# Side-chain replacements in a minibinder against phosphoribosyl-AMP cyclohydrolase

The target was phosphoribosyl-AMP cyclohydrolase from Candidatus Aquicultor secundus.

Target sequence: MQILEELKFDSNGLIPAIIQEVGTNEILMVAYMNKESVKKTIETGRTWFWSRSRQQYWCKGDTSGHIQNVKEIRYDCDADALLVLVEQVGVACHTGHKSCFFRAIDTTTGESVKIADPEITTL

Starting binder, the first reference: GRAELEARAERLQDEAMALVDEIEAMGPDPDIRDARGMVENMMIVSDVREPRSMIEASQRMKSKLERVLRERQ

Backbone model:
Amino acid sequence: MQILEELKFDSNGLIPAIIQEVGTNEILMVAYMNKESVKKTIETGRTWFWSRSRQQYWCKGDTSGHIQNVKEIRYDCDADALLVLVEQVGVACHTGHKSCFFRAIDTTTGESVKIADPEITTL
Amino acid sequence: GRAELEARAERLQDEAMALVDEIEAMGPDPDIRDARGMVENMMIVSDVREPRSMIEASQRMKSKLERVLRERQ
């Protein structure tokens, strides 16, 4: 797959992937892919991530149903970052929030502000 | 170091997933399926998030699942 030769992976073989929800344009999460997980993502139409510490691939939602169906993959001007546009089923964050970016920094005060509540609060 | 803390977080996540499996074997439960999703999300990001925060989150989920299992036995 020719595109995998054009992408720039870091010294650990990783490229950051910014995951964005189609329709809402909400940035859901940032995670890392290696060359093989990018290939799997393209081939399956599902987001695949690689865990360096576990040495294994994860297809998001395979066991939970919180899947990310890929609609478009873009890469940045230096080819060293991906923007992956998805239809998100369920939530993207381990905290139960739709997006991992549920806290903001008030740029006037520097203080932390929660801007969303979790969608999954059970247990 | 960081590697040791990451390993601790991941062991807690593995234990939490085992509890999810055990509880779901007793019958389907939407709350437990949602918990599976949250543990899965922890596993996906564990090596890029701050490891003490991942330990805390993973332990919290494990403790909740342990309580659920006890209540159903």

All structures and binding outcomes described here were computed rather than measured.

## Trial 1: M38D and V48L

With M38D and V48L, the complex was predicted to be far looser than with the reference. The binder's Met38, on helix 2, had rested against target His94, Thr95, Gly96 and Ile120, while its Val48 grazed target Tyr32. No reliable pose emerged. Burying a charge at position 38 may have been costly, but neither replacement was tested alone.

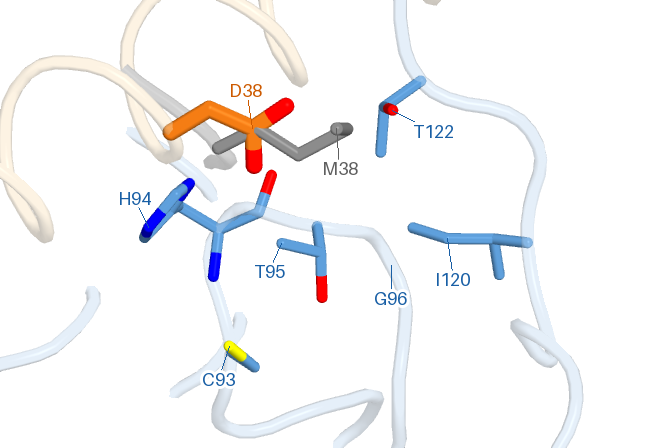
M38D, with the old side chain gray, the new one orange, and target residues including His94, Gly96 and Ile120 blue. Each close-up shows one of several predicted models, with close polar atoms joined by dashes; the text goes by what most predictions agree on, which may be fewer bonds.

## Trial 2: D34L and D47Q

For D34L and D47Q, predicted binding was lower. Binder Asp34 had touched target Ile120, and binder Asp47 had hydrogen-bonded to the backbone of target Arg52 and Ser53. The variant could not be placed with confidence, though a longer, neutral glutamine plausibly fitted that loop less well.

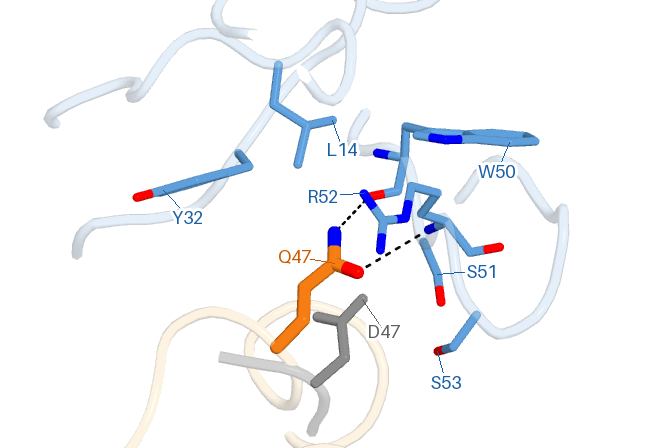
D47Q beside target Ser51, Arg52 and Ser53.

## Trial 3: M38L, R49K and K64L

The set M38L, R49K and K64L roughly matched the reference in predicted binding and was not kept. Binder Leu38 retained methionine's contacts except target Thr95. The binder's Lys49 found no steady partner, and its Leu64 only brushed target Leu123.

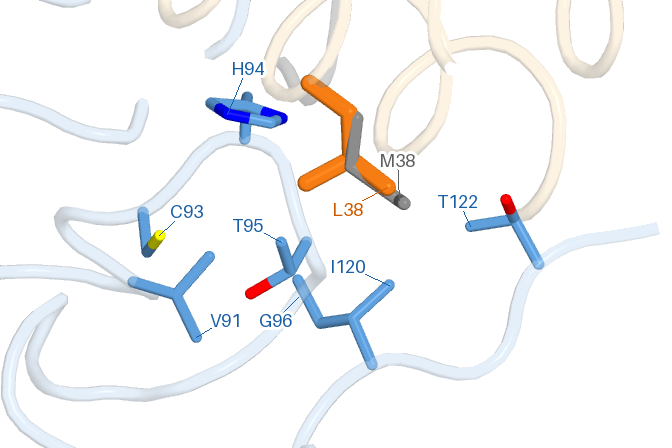
M38L near target His94, Thr95, Gly96 and Ile120.

## Trial 4: E10N, G37A and V68A

The binder bearing E10N, G37A and V68A formed a tighter predicted complex and became the reference. Its Ala37 settled against target His66, which glycine had only skimmed. Its Asn10 preserved hydrogen bonds to target Ser53 and Arg54, and position 68 stayed marginal. Binder Asp47 gained bonds to target Ser51 and Ser53 while losing one to Arg52. Alanine may have filled a small gap and steadied helix 2, although its share was not isolated.

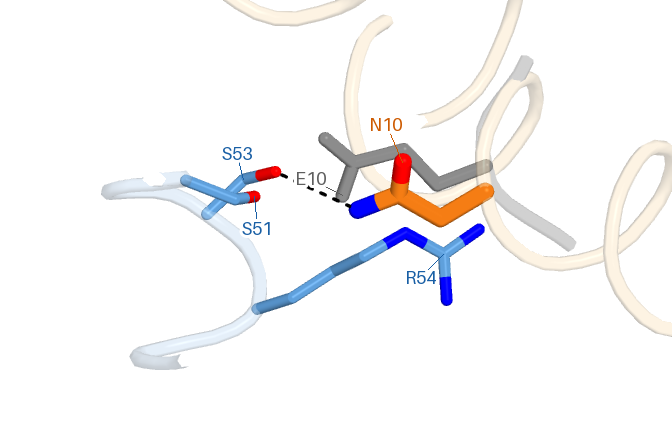
E10N beside target Ser51, Ser53 and Arg54.

## Trial 5: R36G, R49S and K64I

For R36G, R49S and K64I, computed binding held steady, and the reference stood. Binder Gly36 gave up arginine's packing against target Thr63 and Ser64, while binder Ile64 reached target Thr122 as well as Leu123. The binder's Ser49 made no lasting contact. Either losses and gains cancelled, or these contacts mattered little.

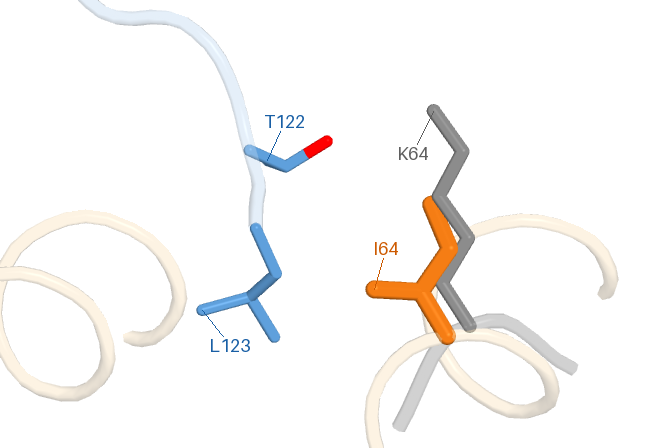
K64I beside target Thr122 and Leu123.

## Trial 6: D14R and N41E

The pair D14R and N41E fell far short of the reference in predicted binding, yielding no trustworthy pose. Binder Asp14 had formed a salt bridge with target Arg54, so arginine probably introduced repulsion. Binder Asn41 had hydrogen-bonded to target Lys60 and the Cys93 backbone. An amide both donates and accepts hydrogen bonds, whereas charged glutamate only accepts, so either replacement could have done the damage.

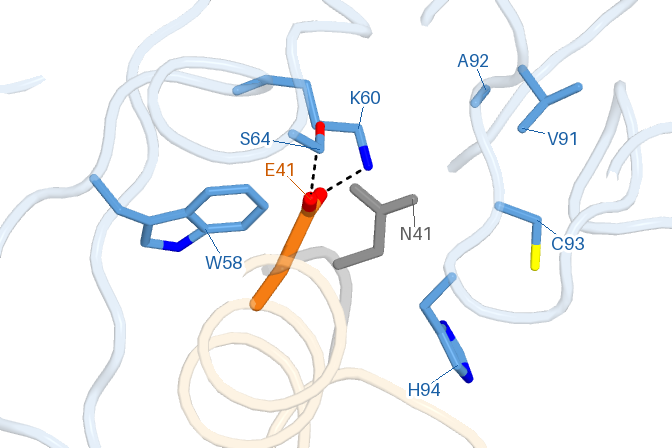
N41E among target Lys60, Val91, Cys93 and His94.

## Trial 7: M38L and V45L

With M38L and V45L, the modelled complex was far tighter, and this design became the reference. Binder Leu38 lay against target Gly96 and Ile120. Binder Leu45 lightly touched target Val30, Ala92, Cys93 and Cys100, beyond the Met29 and His94 that valine had reached. Since M38L had appeared in a neutral set earlier, better filling of this largely nonpolar patch by Leu45 seemed the likelier cause.

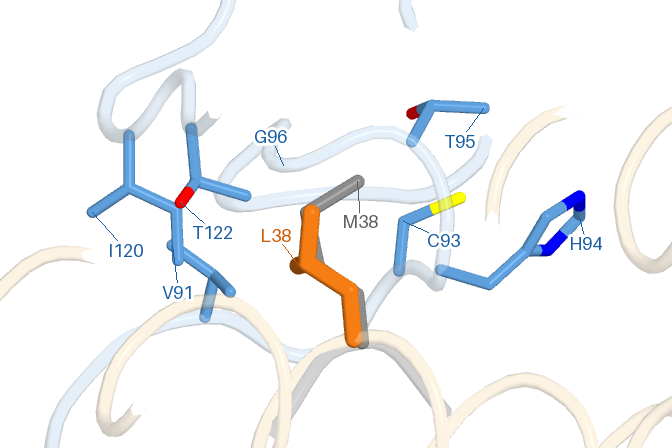
M38L with target Gly96, Ile120 and Thr122.

## Trial 8: N10W, D47I and R49V

For N10W, D47I and R49V, expected binding was much lower. Binder Trp10 leaned on target Arg54 and Trp58, and binder Ile47 on target Trp50 and Ser51, but both positions lost their hydrogen bonds to the target's Ser51–Arg54 stretch. Binder Val49 lost contact with target Cys100. Nonpolar packing apparently could not replace that polar network.

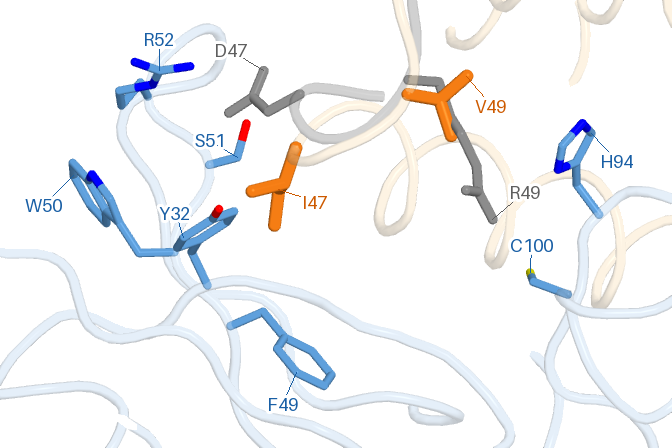
D47I and R49V with target Trp50, Ser51, Arg52 and Cys100.

## Trial 9: Q13I, R36E and R49E

The replacements Q13I, R36E and R49E were predicted to perform about as well as the reference and were not carried forward. Binder Ile13 lost the hydrogen bond to target Arg54. The binder's Glu36 still met target Thr63, and its Glu49 contacted target His94 instead of Cys100. Neither 36 nor 49 seemed to need a positive charge.

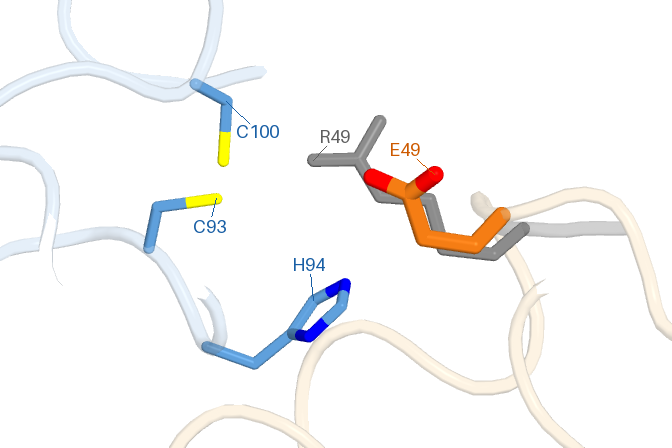
R49E near target Cys93, His94 and Cys100.

## Trial 10: Q13Y and V48L

The binder carrying Q13Y and V48L gave a far looser predicted complex. Its Tyr13 traded a hydrogen bond for packing against target Arg54 and Trp58, and its Leu48 touched target Tyr32 as well as Ala31. Binder Asp47 lost its bond to target Ser51. Because losing the Gln13 bond had been tolerated in trial 9, added bulk at either position was the more plausible problem.

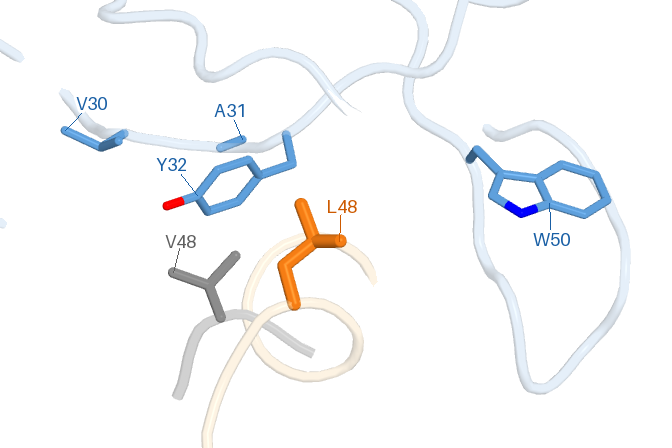
V48L beside target Val30, Ala31, Tyr32 and Trp50.

## Trial 11: N10E and A37G

For N10E and A37G, predicted binding dropped sharply. Binder Gly37 no longer sat firmly against target His66, binder Glu10 lost a hydrogen bond to target Arg54, and the binder's Asp47 again let go of target Ser51. Ala68 remained, so at least one of the other two replacements from trial 4 appeared important.

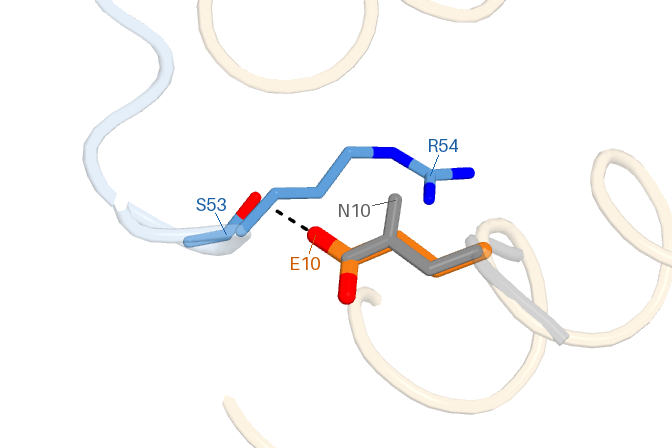
N10E beside target Ser53 and Arg54.

## Trial 12: A37G, L38M and E56A

The set A37G, L38M and E56A greatly underperformed the reference in computed binding. Contact with target His66 faded again, while binder Met38 touched target Val91 and His94 but left Ile120. Binder position 56 had no steady target partner before or after. Gly37 was common to this loss and the previous one, suggesting that alanine's methyl group mattered.

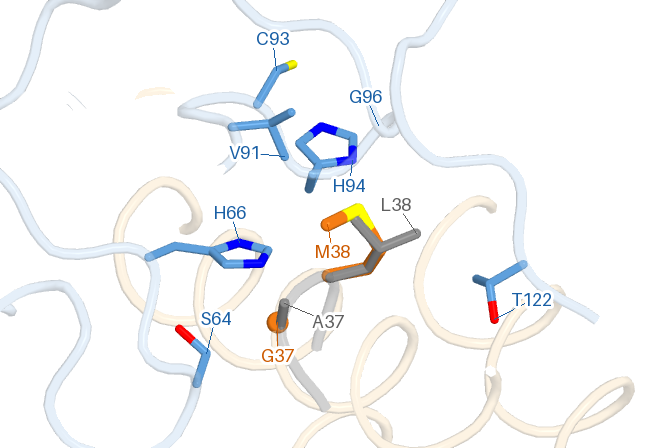
L38M and A37G with target Ser64, His66, Val91 and His94.

## Trial 13: R49K and K64L

With R49K and K64L, the complex was predicted to be tighter, making this design the reference. Binder Lys49 rested on target His94 rather than Cys100, binder Leu64 kept contact with target Leu123, and binder Val48 gained target Tyr32. Leucine plausibly suited its nonpolar partner better than lysine had. Both replacements had been in the neutral trial 3, so their value seemed to depend on the surrounding sequence.

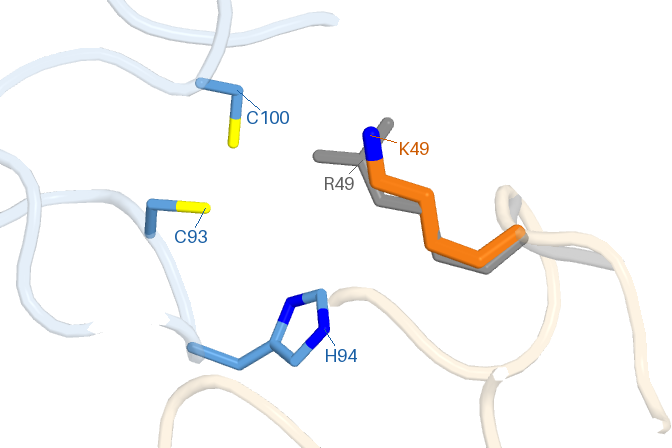
R49K near target Cys93, His94 and Cys100.

## Trial 14: N41Q and M43V

For N41Q and M43V, modelled binding was about level, and the reference stayed. Binder Gln41 kept the hydrogen bond to target Lys60 and bonded to the target backbone at Ala92 instead of Val91 and Cys93. Binder Val43 retained target Trp58 and added Arg54. Preserving an amide at 41 probably helped the site accept a longer side chain.

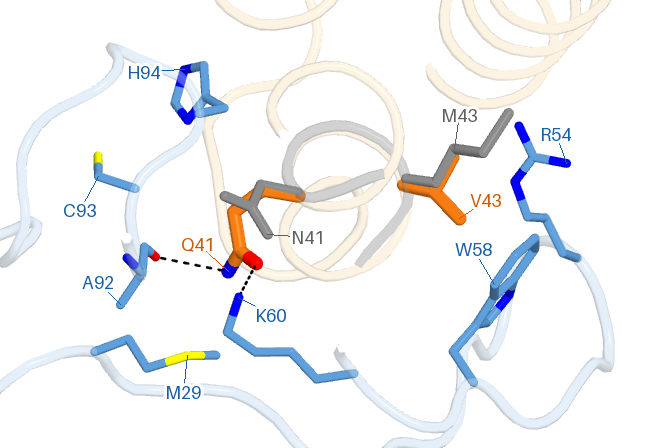
N41Q and M43V among target Arg54, Trp58, Lys60 and Ala92.

## Trial 15: L38V and L45F

The pair L38V and L45F trailed far behind the reference in predicted affinity. Binder Val38 touched target Ile120 and Thr122, and binder Phe45 pressed against target Met29, His94 and Cys100. However, the binder's Asn41 lost its bond to target Val91, and its Val48 left target Ala31 and Tyr32. The ring may have been too large where leucine had fitted lightly.

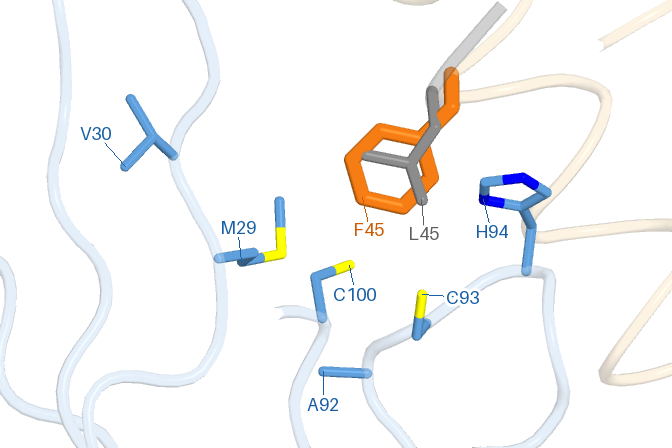
L45F among target Met29, His94 and Cys100.

## Trial 16: E6S, L38V and A57R

The binder with E6S, L38V and A57R was expected to form a looser complex. Its Ser6 and Asp47 both lacked the earlier salt bridges to target Arg52. Its Val38 met target Thr122 instead of Ile120, and its Arg57 only grazed target His94 and Thr95. Weaker charge pairing was a plausible cause, though Val38 could also have contributed.

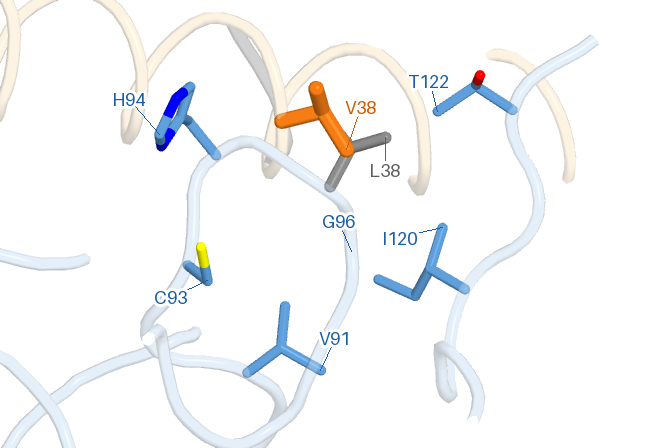
L38V near target His94, Ile120 and Thr122.

## Trial 17: K49R and M54V

For K49R and M54V, predicted binding was lower. Both binder positions had packed against target His94, but Arg49 only skimmed it and the shorter Val54 made no steady contact. Binder Asp47 also lost its salt bridge to target Arg52. Reduced cover of the histidine may explain part of the decline.

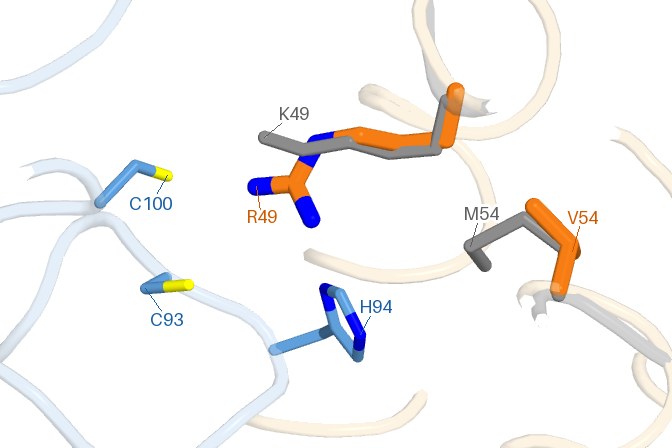
K49R and M54V beside target Cys93, His94 and Cys100.

## The final design

The best design came from trial 13 and was predicted to bind far better than the start. It carried E10N, G37A, M38L, V45L, R49K, K64L and V68A.

Final sequence: GRAELEARANRLQDEAMALVDEIEAMGPDPDIRDARALVENMMILSDVKEPRSMIEASQRMKSLLERALRERQ

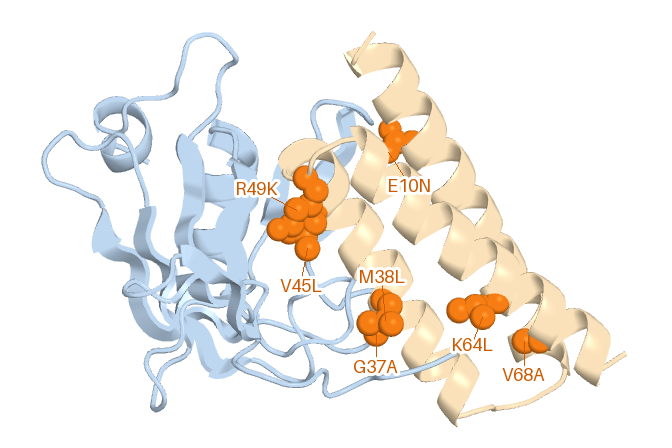
The final complex, with the target pale blue, the binder pale orange, and side chains differing from the start as orange spheres.

## What this target wants from a binder

The predictions favored polar partners for the target's Ser51–Arg54 stretch: acids at binder positions 6, 14 and 47, and asparagine at 10. On helix 2, binder Glu40 bonded to the target's Gly61–Ser64 loop, and an amide at 41 bridged target Lys60 and nearby backbone.

Elsewhere they favored modest nonpolar side chains on the binder: Ala37 against target His66, Leu38 against Ile120, Leu45 near Met29 and Cys100, and Leu64 against Leu123. The binder's Met42, Lys49 and Met54 covered target His94, and its unchanged Ile44 met target Phe49 and Trp58. Binder positions 36 and 49 tolerated varied chemistry.

The predictions disfavored sets that put acids at binder positions 38 or 41, removed the acids facing target Arg52 and Arg54, restored Gly37, placed valine at 38 or 54, or added the bulk of Trp10, Tyr13, Phe45 or Leu48. Every trial combined replacements, so these single-position preferences remain inferences.